The target was a putative transcriptional regulator of the XRE family from Paenibacillus.

Target sequence: MLEWMLRSVMAQRGIWSGAALARLLQEKADYRLSAASISALLSDRPKQMKVETLDALCTALECTPSDLWVHTPTPSKIKEA

Starting antibody Fv, with its heavy chain (HC) and light chain (LC) each numbered sequentially: VH: QVQLVQSGAEVKKPGSSVKVSCKASGGSVRNSQVSWVRQAPGQGLEWMGWIRPEYDDINYAQKFQGRVIITADESSNTAYMELNSLKSEDTAVYYCAKRTFGSLAALRRGNNDIREIWGQGTMVTVSS VL: DIVLTQTPLSLPVSLGDQASISCRSSQSLLSSNSVSSFHWYLQKPGQSPKLLIYKVSNRASGVPDRFSGSGSGTDFTLKISRVEAEDLGVYFCSQDAFGFPVTFGAGTKLELK

Predicted starting complex, target first:
Amino acid sequence: MLEWMLRSVMAQRGIWSGAALARLLQEKADYRLSAASISALLSDRPKQMKVETLDALCTALECTPSDLWVHTPTPSKIKEA
Amino acid sequence: QVQLVQSGAEVKKPGSSVKVSCKASGGSVRNSQVSWVRQAPGQGLEWMGWIRPEYDDINYAQKFQGRVIITADESSNTAYMELNSLKSEDTAVYYCAKRTFGSLAALRRGNNDIREIWGQGTMVTVSS
Amino acid sequence: DIVLTQTPLSLPVSLGDQASISCRSSQSLLSSNSVSSFHWYLQKPGQSPKLLIYKVSNRASGVPDRFSGSGSGTDFTLKISRVEAEDLGVYFCSQDAFGFPVTFGAGTKLELK
Repeated sequence: MLEWMLRSVMAQRGIWSGAALARLLQEKADYRLSAASISALLSDRPKQMKVETLDALCTALECTPSDLWVHTPTPSKIKEA
Repeated sequence: QVQLVQSGAEVKKPGSSVKVSCKASGGSVRNSQVSWVRQAPGQGLEWMGWIRPEYDDINYAQKFQGRVIITADESSNTAYMELNSLKSEDTAVYYCAKRTFGSLAALRRGNNDIREIWGQGTMVTVSS
Repeated sequence: DIVLTQTPLSLPVSLGDQASISCRSSQSLLSSNSVSSFHWYLQKPGQSPKLLIYKVSNRASGVPDRFSGSGSGTDFTLKISRVEAEDLGVYFCSQDAFGFPVTFGAGTKLELK
């Protein structure tokens, strides 16, 4: 299972709003997202995302992709030989 | 090397306002969280609000909503707290506290990721 | 608001004693949106509060290793392995797990018997 941890990573940096995230993206990564796109990232786990968006988030928040997408192994349903 | 110096003690009459300044040296208020906390004589700590100047993000405790105004002036590197409609119950020492945040990478390497310093406090006395 | 309840409110000690202070939160500080933003402060007589332990167990710069913090969820503890005279004062717990509101415990006065 992959968990989307954007809000937790933001809280670690003392960032509590979408407007603050948007400014950080612009200032640190020269990357613009619409207010709607920001709101979607904060509200739900994205089903897909551009690599450029992930890169910009990691740059702005000074984190790695694995800080934002945390994997907890799902038990295998494949029988062992 | 980072210091917060607050404005001097004030004596105020009920119904008036007070504005306390908090000047930072050796670090910027822009990229930090500046909180205001008060302490009535012999009492504990009470959070009033904070500002993140870089993001124009300001939040107040419900108790003070409508009476408190927290601002920052990046050009003078100074934060301000204004409390209106003063009552005798507002007699307290008012502190500013400046917090900076580290990165997740620094924390994973065992480095401190939060630094916080407090001003010396400003006594505000409200009496007739 | 999240209420933090400290016990005891007064803790008389002799120098060299081990001291333990508890802080209980009215609700869990563990959530998908929080990074255990629970802290301890020491206020010595006539001084401003000073950050002692941040994020449960991390000592702030210059804090001796006789101070340790532990806990999770609703229950948090500060321990001093050997109390020294410079440790006397009032200890406050604090949380900002959701950014705001920030709340403090009522304080524990560490004082000589």

All structures and binding outcomes described here were computed, and none was measured.

The first variant combined HC F101Y in CDR-H3 with LC D96I in CDR-L3, and predicted affinity increased. The phenylalanine had rested against target R13 and G14, and the tyrosine kept these contacts while adding Q12. The aspartate had only grazed target W16, whereas isoleucine packed against it, a more natural pairing for an indole ring. LC F98 also gained contact with target R7 and M10. Either mutation could have supplied the benefit, and both were carried into the template, the best design so far.

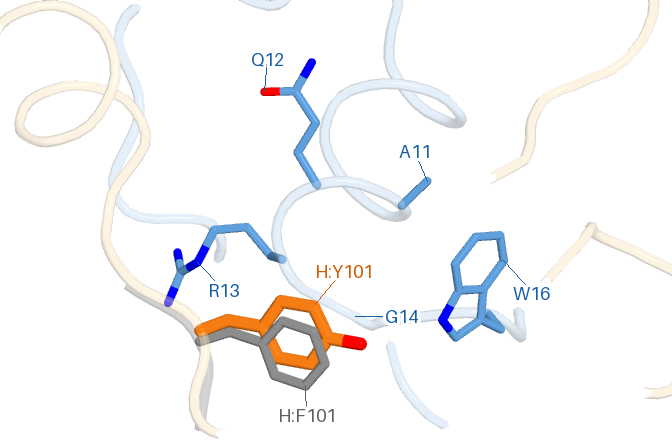
HC F101Y near target Q12, R13 and G14, with the old side chain in gray, the new one in orange and target residues in blue. These views use one predicted model apiece and draw its polar contacts as dashes; the description keeps to bonds found in a majority of the models.

HC Y55S, in CDR-H2, was predicted to be strongly deleterious. The tyrosine had covered target I15, A20 and L24 and made a backbone hydrogen bond to R23. The variant could not be placed reliably on the target, but a small, polar serine would presumably have left this nonpolar patch uncovered.

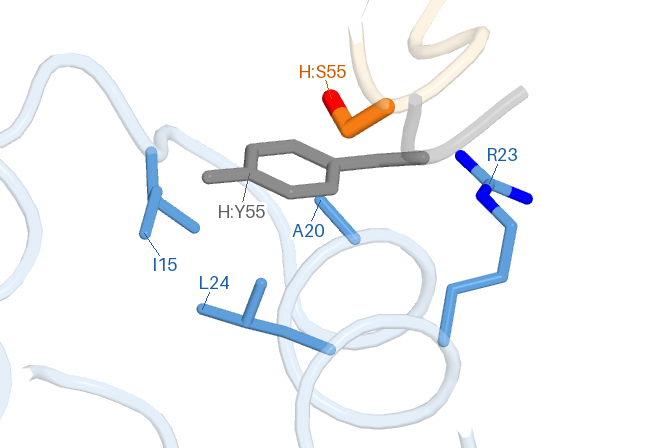
HC Y55S beside target I15, A20, R23 and L24.

With HC Y101S and LC S34D together, computed binding went down sharply. The tyrosine had lain along target Q12, R13 and G14, while the CDR-L1 serine had no consistent partner. No dependable model of the complex emerged. Loss of the ring was the likelier cause, although the added negative charge could not be excluded.

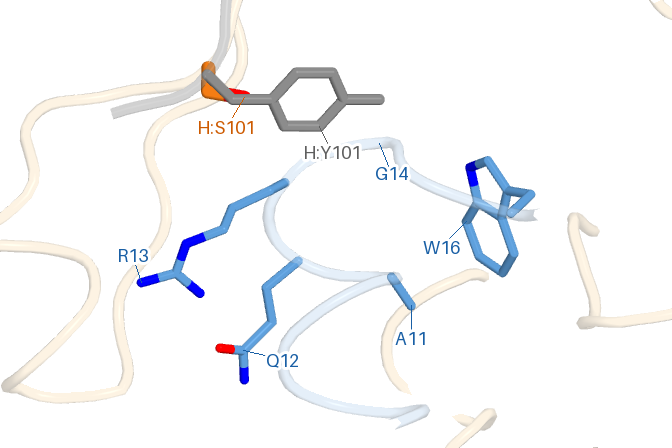
HC Y101S near target Q12, R13 and G14.

LC A97N, in CDR-L3, was predicted to be beneficial. Alanine and asparagine alike only brushed target W16, so the local contacts did not explain the gain. The differences lay elsewhere: HC Y55 gained packing against target R23 and E27, and HC L104 exchanged Q12 for R13. The mutation, which may have acted indirectly, joined the template.

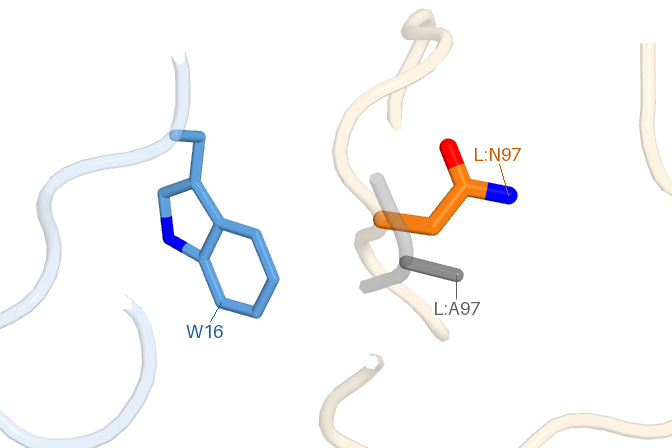
LC A97N next to target W16.

The variant carrying LC S37F in CDR-L1 was predicted to bind more weakly. Serine had packed against target W16, and phenylalanine reached A11 and Q12 as well. However, HC G102 lost its backbone hydrogen bond to target R13, and HC Y55 lost contact with R23 and E27. The larger ring probably shifted the target, gaining local contact at the expense of the heavy chain's fit.

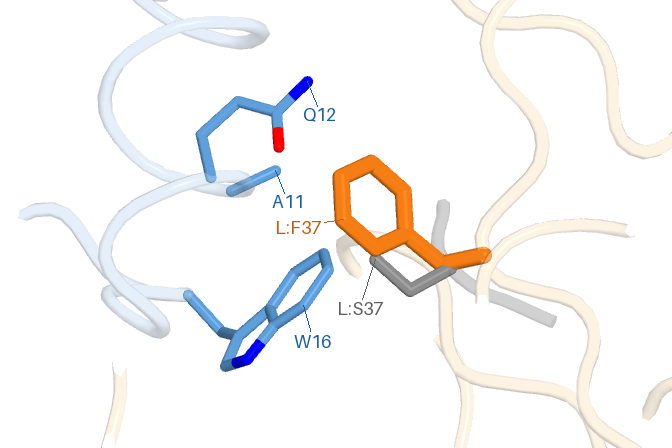
LC S37F with target A11, Q12 and W16.

Predicted affinity decreased with HC R52Y in CDR-H2. Arginine had formed hydrogen bonds to the backbone of target R13 and G14, where a helix gives way to a loop, but tyrosine made only a glancing contact with G14. The bond from HC G102 to target R13 also disappeared. Exposed backbone carbonyls suit a guanidinium group, which offers several donors on a flexible arm, and a single hydroxyl on a rigid ring was apparently a poor substitute.

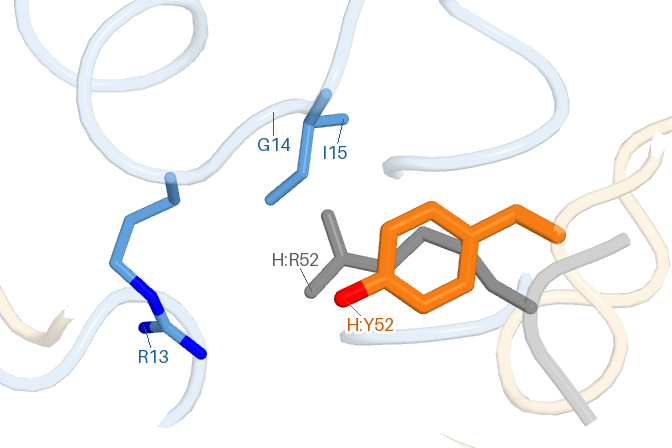
HC R52Y facing target R13, G14 and I15.

HC G102P, in CDR-H3, was predicted to be harmful. The glycine's backbone hydrogen bond to target R13 gave way to a marginal contact with Q12. Proline has no amide hydrogen and restricts the backbone, and either property could have disturbed the loop. New contacts formed nearby, but the salt bridges from HC R30 to target E27 and from HC E54 to target K28 were lost.

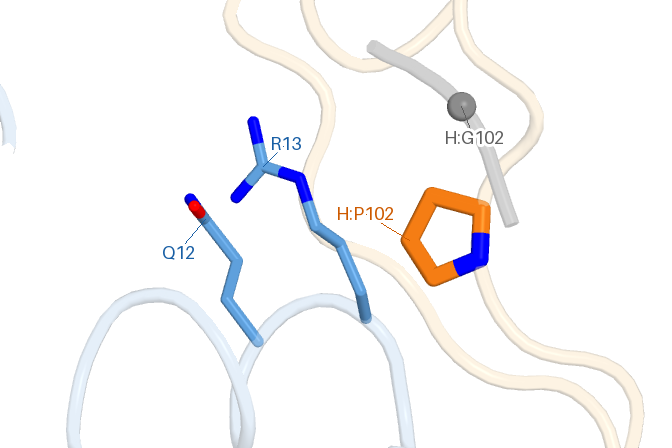
HC G102P beside target Q12 and R13.

Pairing HC D56W with HC D57L in CDR-H2 made computed binding go down steeply. The aspartates had only skimmed target R23 and A20, respectively. Tryptophan now packed against K28 and made a backbone hydrogen bond to R23, while leucine met A20 and R23. Yet the salt bridges of HC R30 and HC E54 broke, as did the bond from HC R52 to target G14. Exchanging acids for bulky hydrophobic groups beside a basic surface seemed to displace better interactions than it created.

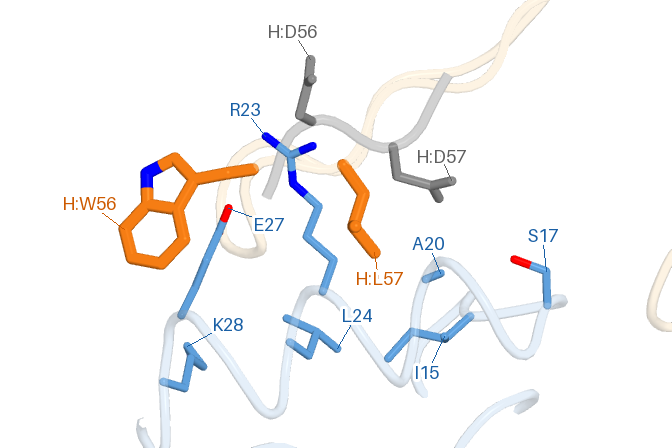
HC D56W and HC D57L near target A20, R23 and K28.

LC F98L, in CDR-L3, was predicted to be highly deleterious. Phenylalanine had fitted against target R7, M10 and W16. Leucine kept R7 and W16 but traded M10 for S17, and although new hydrogen bonds appeared elsewhere, the one from HC G102 to target R13 was lost. Hydrophobicity alone appeared insufficient at a site where a broad, flat ring could span arginine, methionine and tryptophan side chains.

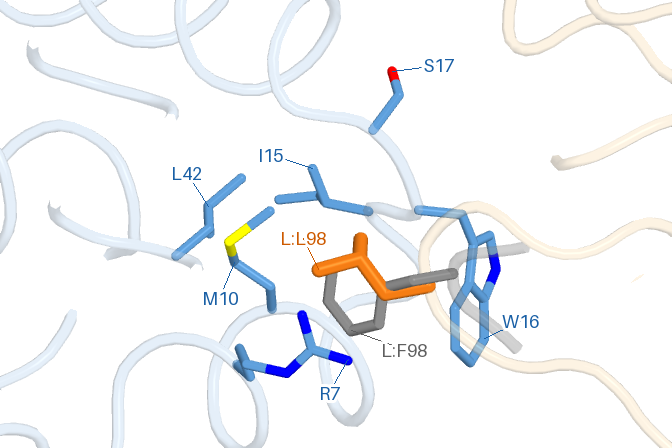
LC F98L among target R7, M10, W16 and S17.

A variant with both HC E54G and LC F98A was predicted to bind far more weakly. The CDR-H2 glutamate had paired with target K28, and the phenylalanine had contacted R7, M10 and W16. The binding geometry became uncertain. The outcome agreed with a need for the ring at LC 98, but left the glutamate's own contribution unresolved.

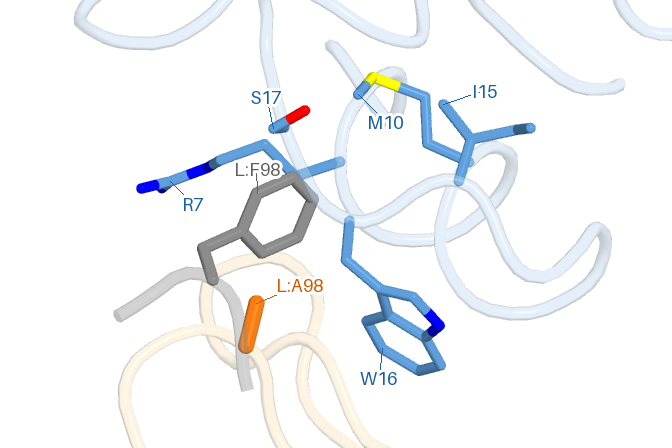
LC F98A near target R7, M10 and W16.

HC Y101Q together with LC S36K produced a large decrease in predicted affinity. The tyrosine had packed on target R13 and G14, and the CDR-L1 serine had sat at the edge of W16. With no trustworthy structure for the variant, the missing ring and the long, charged lysine both remained possible causes.

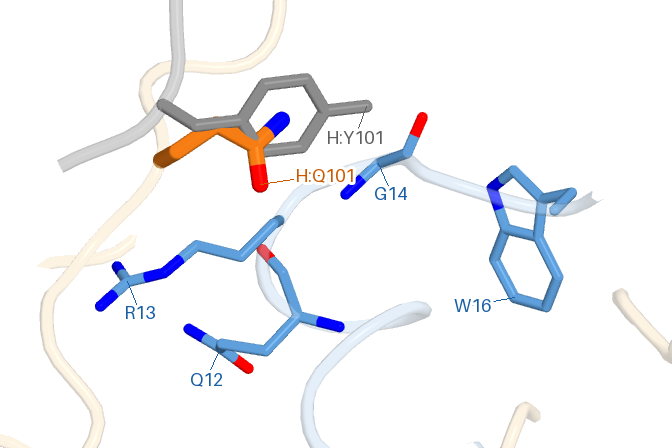
HC Y101Q close to target R13, G14 and W16.

HC D57W alone was predicted to be very harmful. The aspartate had made little contact beyond a slight touch on target A20, and the tryptophan variant had no well-defined bound position. As with the earlier leucine, added bulk or the loss of negative charge near target R23 may have been responsible.

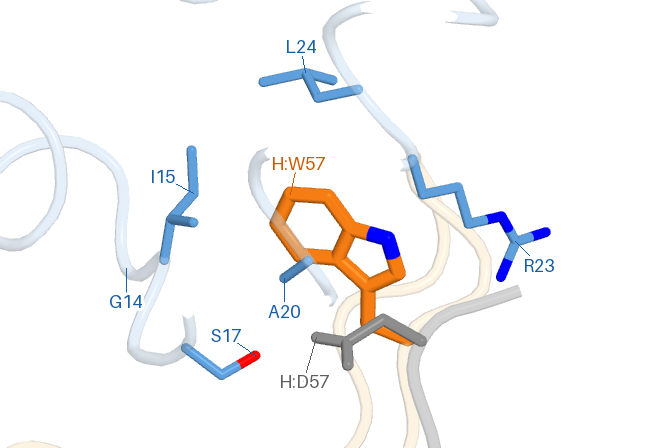
HC D57W near target S17, A20 and R23.

Computed binding went up with HC Y55I. Tyrosine had spread across target I15, A20, R23, L24 and E27. Isoleucine gave up the first two, kept the others and made a backbone hydrogen bond to R23, while HC Y101 gained one to target R13. Taken with the serine result, this suggested that the site needed nonpolar bulk but not a ring, and that a compact, branched side chain sat better against the helix. The variant became the template.

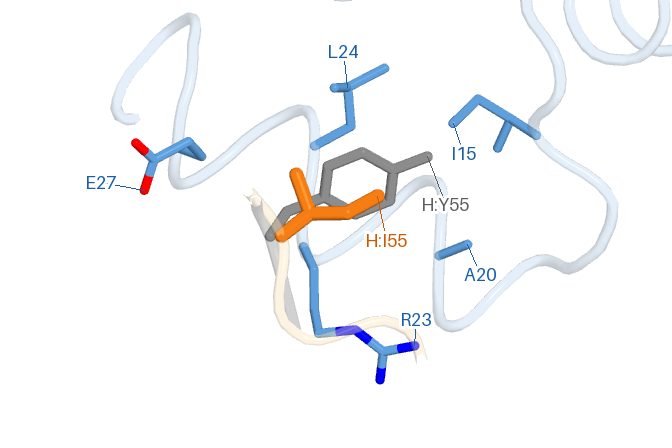
HC Y55I against target R23, L24 and E27.

HC V34I, in CDR-H1, was predicted to be neutral. Neither side chain made a lasting contact with the target, so an extra methylene group had little to act on. The template kept its valine.

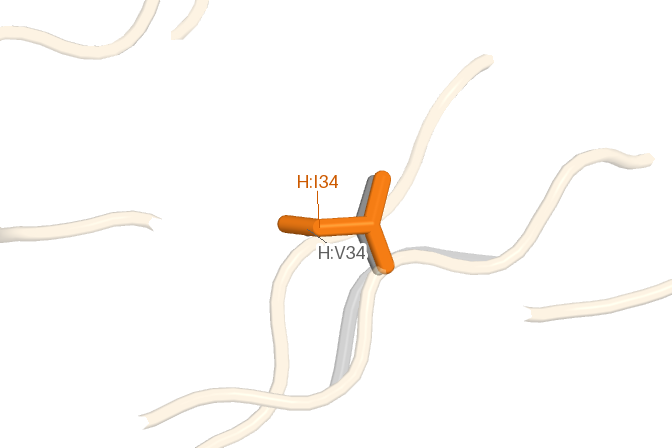
HC V34I, with no target residue close enough to be drawn.

Predicted affinity was essentially unchanged by HC L104M in CDR-H3. Leucine had packed against target V9, R13, C63 and D67, and methionine occupied much the same site, touching Q12 in place of R13. The similar size and nonpolar character of the two residues probably made them interchangeable. Leucine was retained.

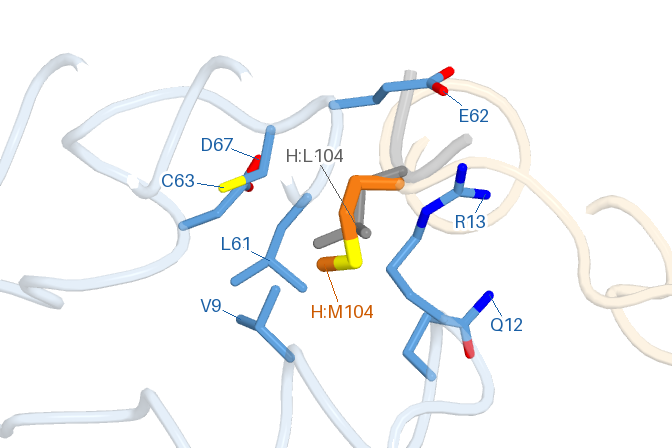
HC L104M among target V9, Q12, R13, C63 and D67.

The combination of HC R52V and HC Y101I was predicted to bind much more weakly. Both original residues had engaged target R13 and G14, through hydrogen bonds and, for the tyrosine, packing. Valine made no steady contact, isoleucine only grazed Q12 and G14, and HC G102 lost its bond to R13. These short, branched side chains apparently could not hold that stretch of the target, though their separate effects were unknown.

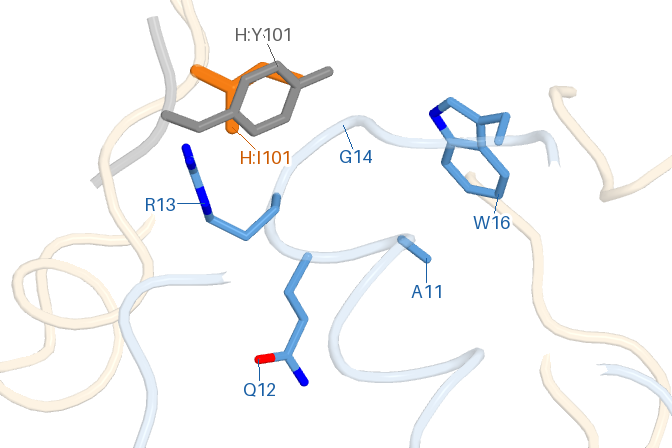
HC Y101I near target Q12, R13 and G14.

HC L104P with LC S37R was predicted to be deleterious. Proline kept target R13 and C63 and added Q12, but lost V9 and D67. Arginine extended the serine's contact with target W16 to A11, while LC F100 lost W16 and HC G102 again lost its bond to R13. A shorter, stiffer residue in CDR-H3 or crowding at LC 37, as suspected for phenylalanine, could each have contributed.

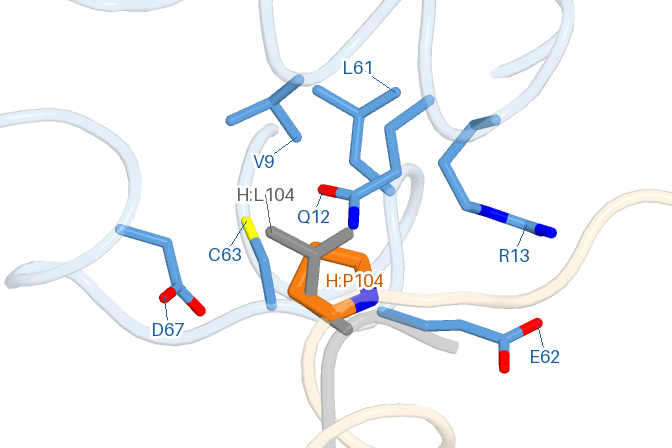
HC L104P beside target V9, R13, C63 and D67.

Computed binding went down with HC R52S. Serine, presumably too short to reach, replaced none of the arginine's hydrogen bonds to target R13 and G14. HC Y101 also lost its bond to target R13, and HC D57 lost the salt bridge that it made with target R23 in the template. Since both a large and a small replacement were unfavorable, the arginine's combination of reach and hydrogen bond donors seemed to be what mattered.

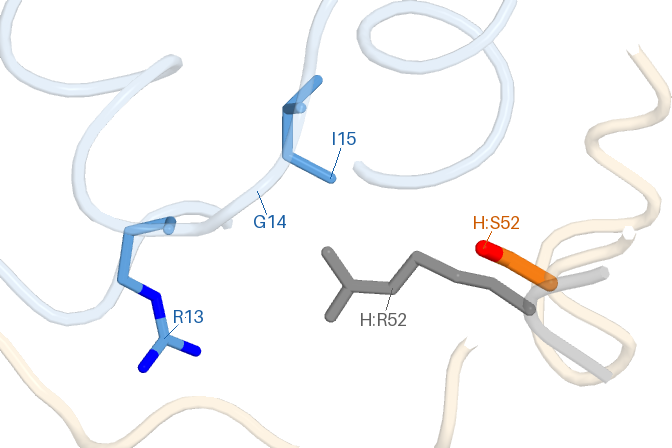
HC R52S facing target R13, G14 and I15.

The best design overall carried HC Y55I, HC F101Y, LC D96I and LC A97N. It was predicted to bind far more tightly than the starting antibody, with moderate confidence in the modelled interface.

Final sequence: VH: QVQLVQSGAEVKKPGSSVKVSCKASGGSVRNSQVSWVRQAPGQGLEWMGWIRPEIDDINYAQKFQGRVIITADESSNTAYMELNSLKSEDTAVYYCAKRTYGSLAALRRGNNDIREIWGQGTMVTVSS VL: DIVLTQTPLSLPVSLGDQASISCRSSQSLLSSNSVSSFHWYLQKPGQSPKLLIYKVSNRASGVPDRFSGSGSGTDFTLKISRVEAEDLGVYFCSQINFGFPVTFGAGTKLELK

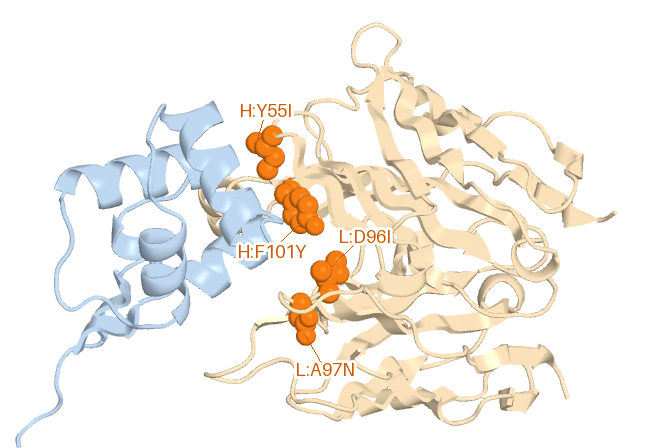
The final complex, with the target in pale blue, the binder in pale orange and side chains that differ from the start as orange spheres.

The predictions favored a binder that held target R13 and G14 with an arginine at HC 52, an aromatic ring at HC 101 and a glycine at HC 102. The neighboring surface around target W16 was best served by phenylalanine at LC 98, which also reached R7 and M10, with a small residue at LC 37. Isoleucine at LC 96 and asparagine at LC 97 accompanied these, though the first was never tested alone and the second had no clear direct role.

On either side, the models favored medium-sized hydrophobic residues: isoleucine at HC 55 against target L24, and leucine or methionine at HC 104 against target V9 and C63. Salt bridges bordered these patches, joining HC R30, E54, D57 and R108 to target E27, K28, R23 and D67, respectively. The predictions argued against shrinking the side chains at HC 52 and LC 98, serine at HC 55, proline at HC 102, and bulk at HC 57 or LC 37. Added local contact generally brought no predicted gain when it came at the cost of the hydrogen bonds to target R13 and G14.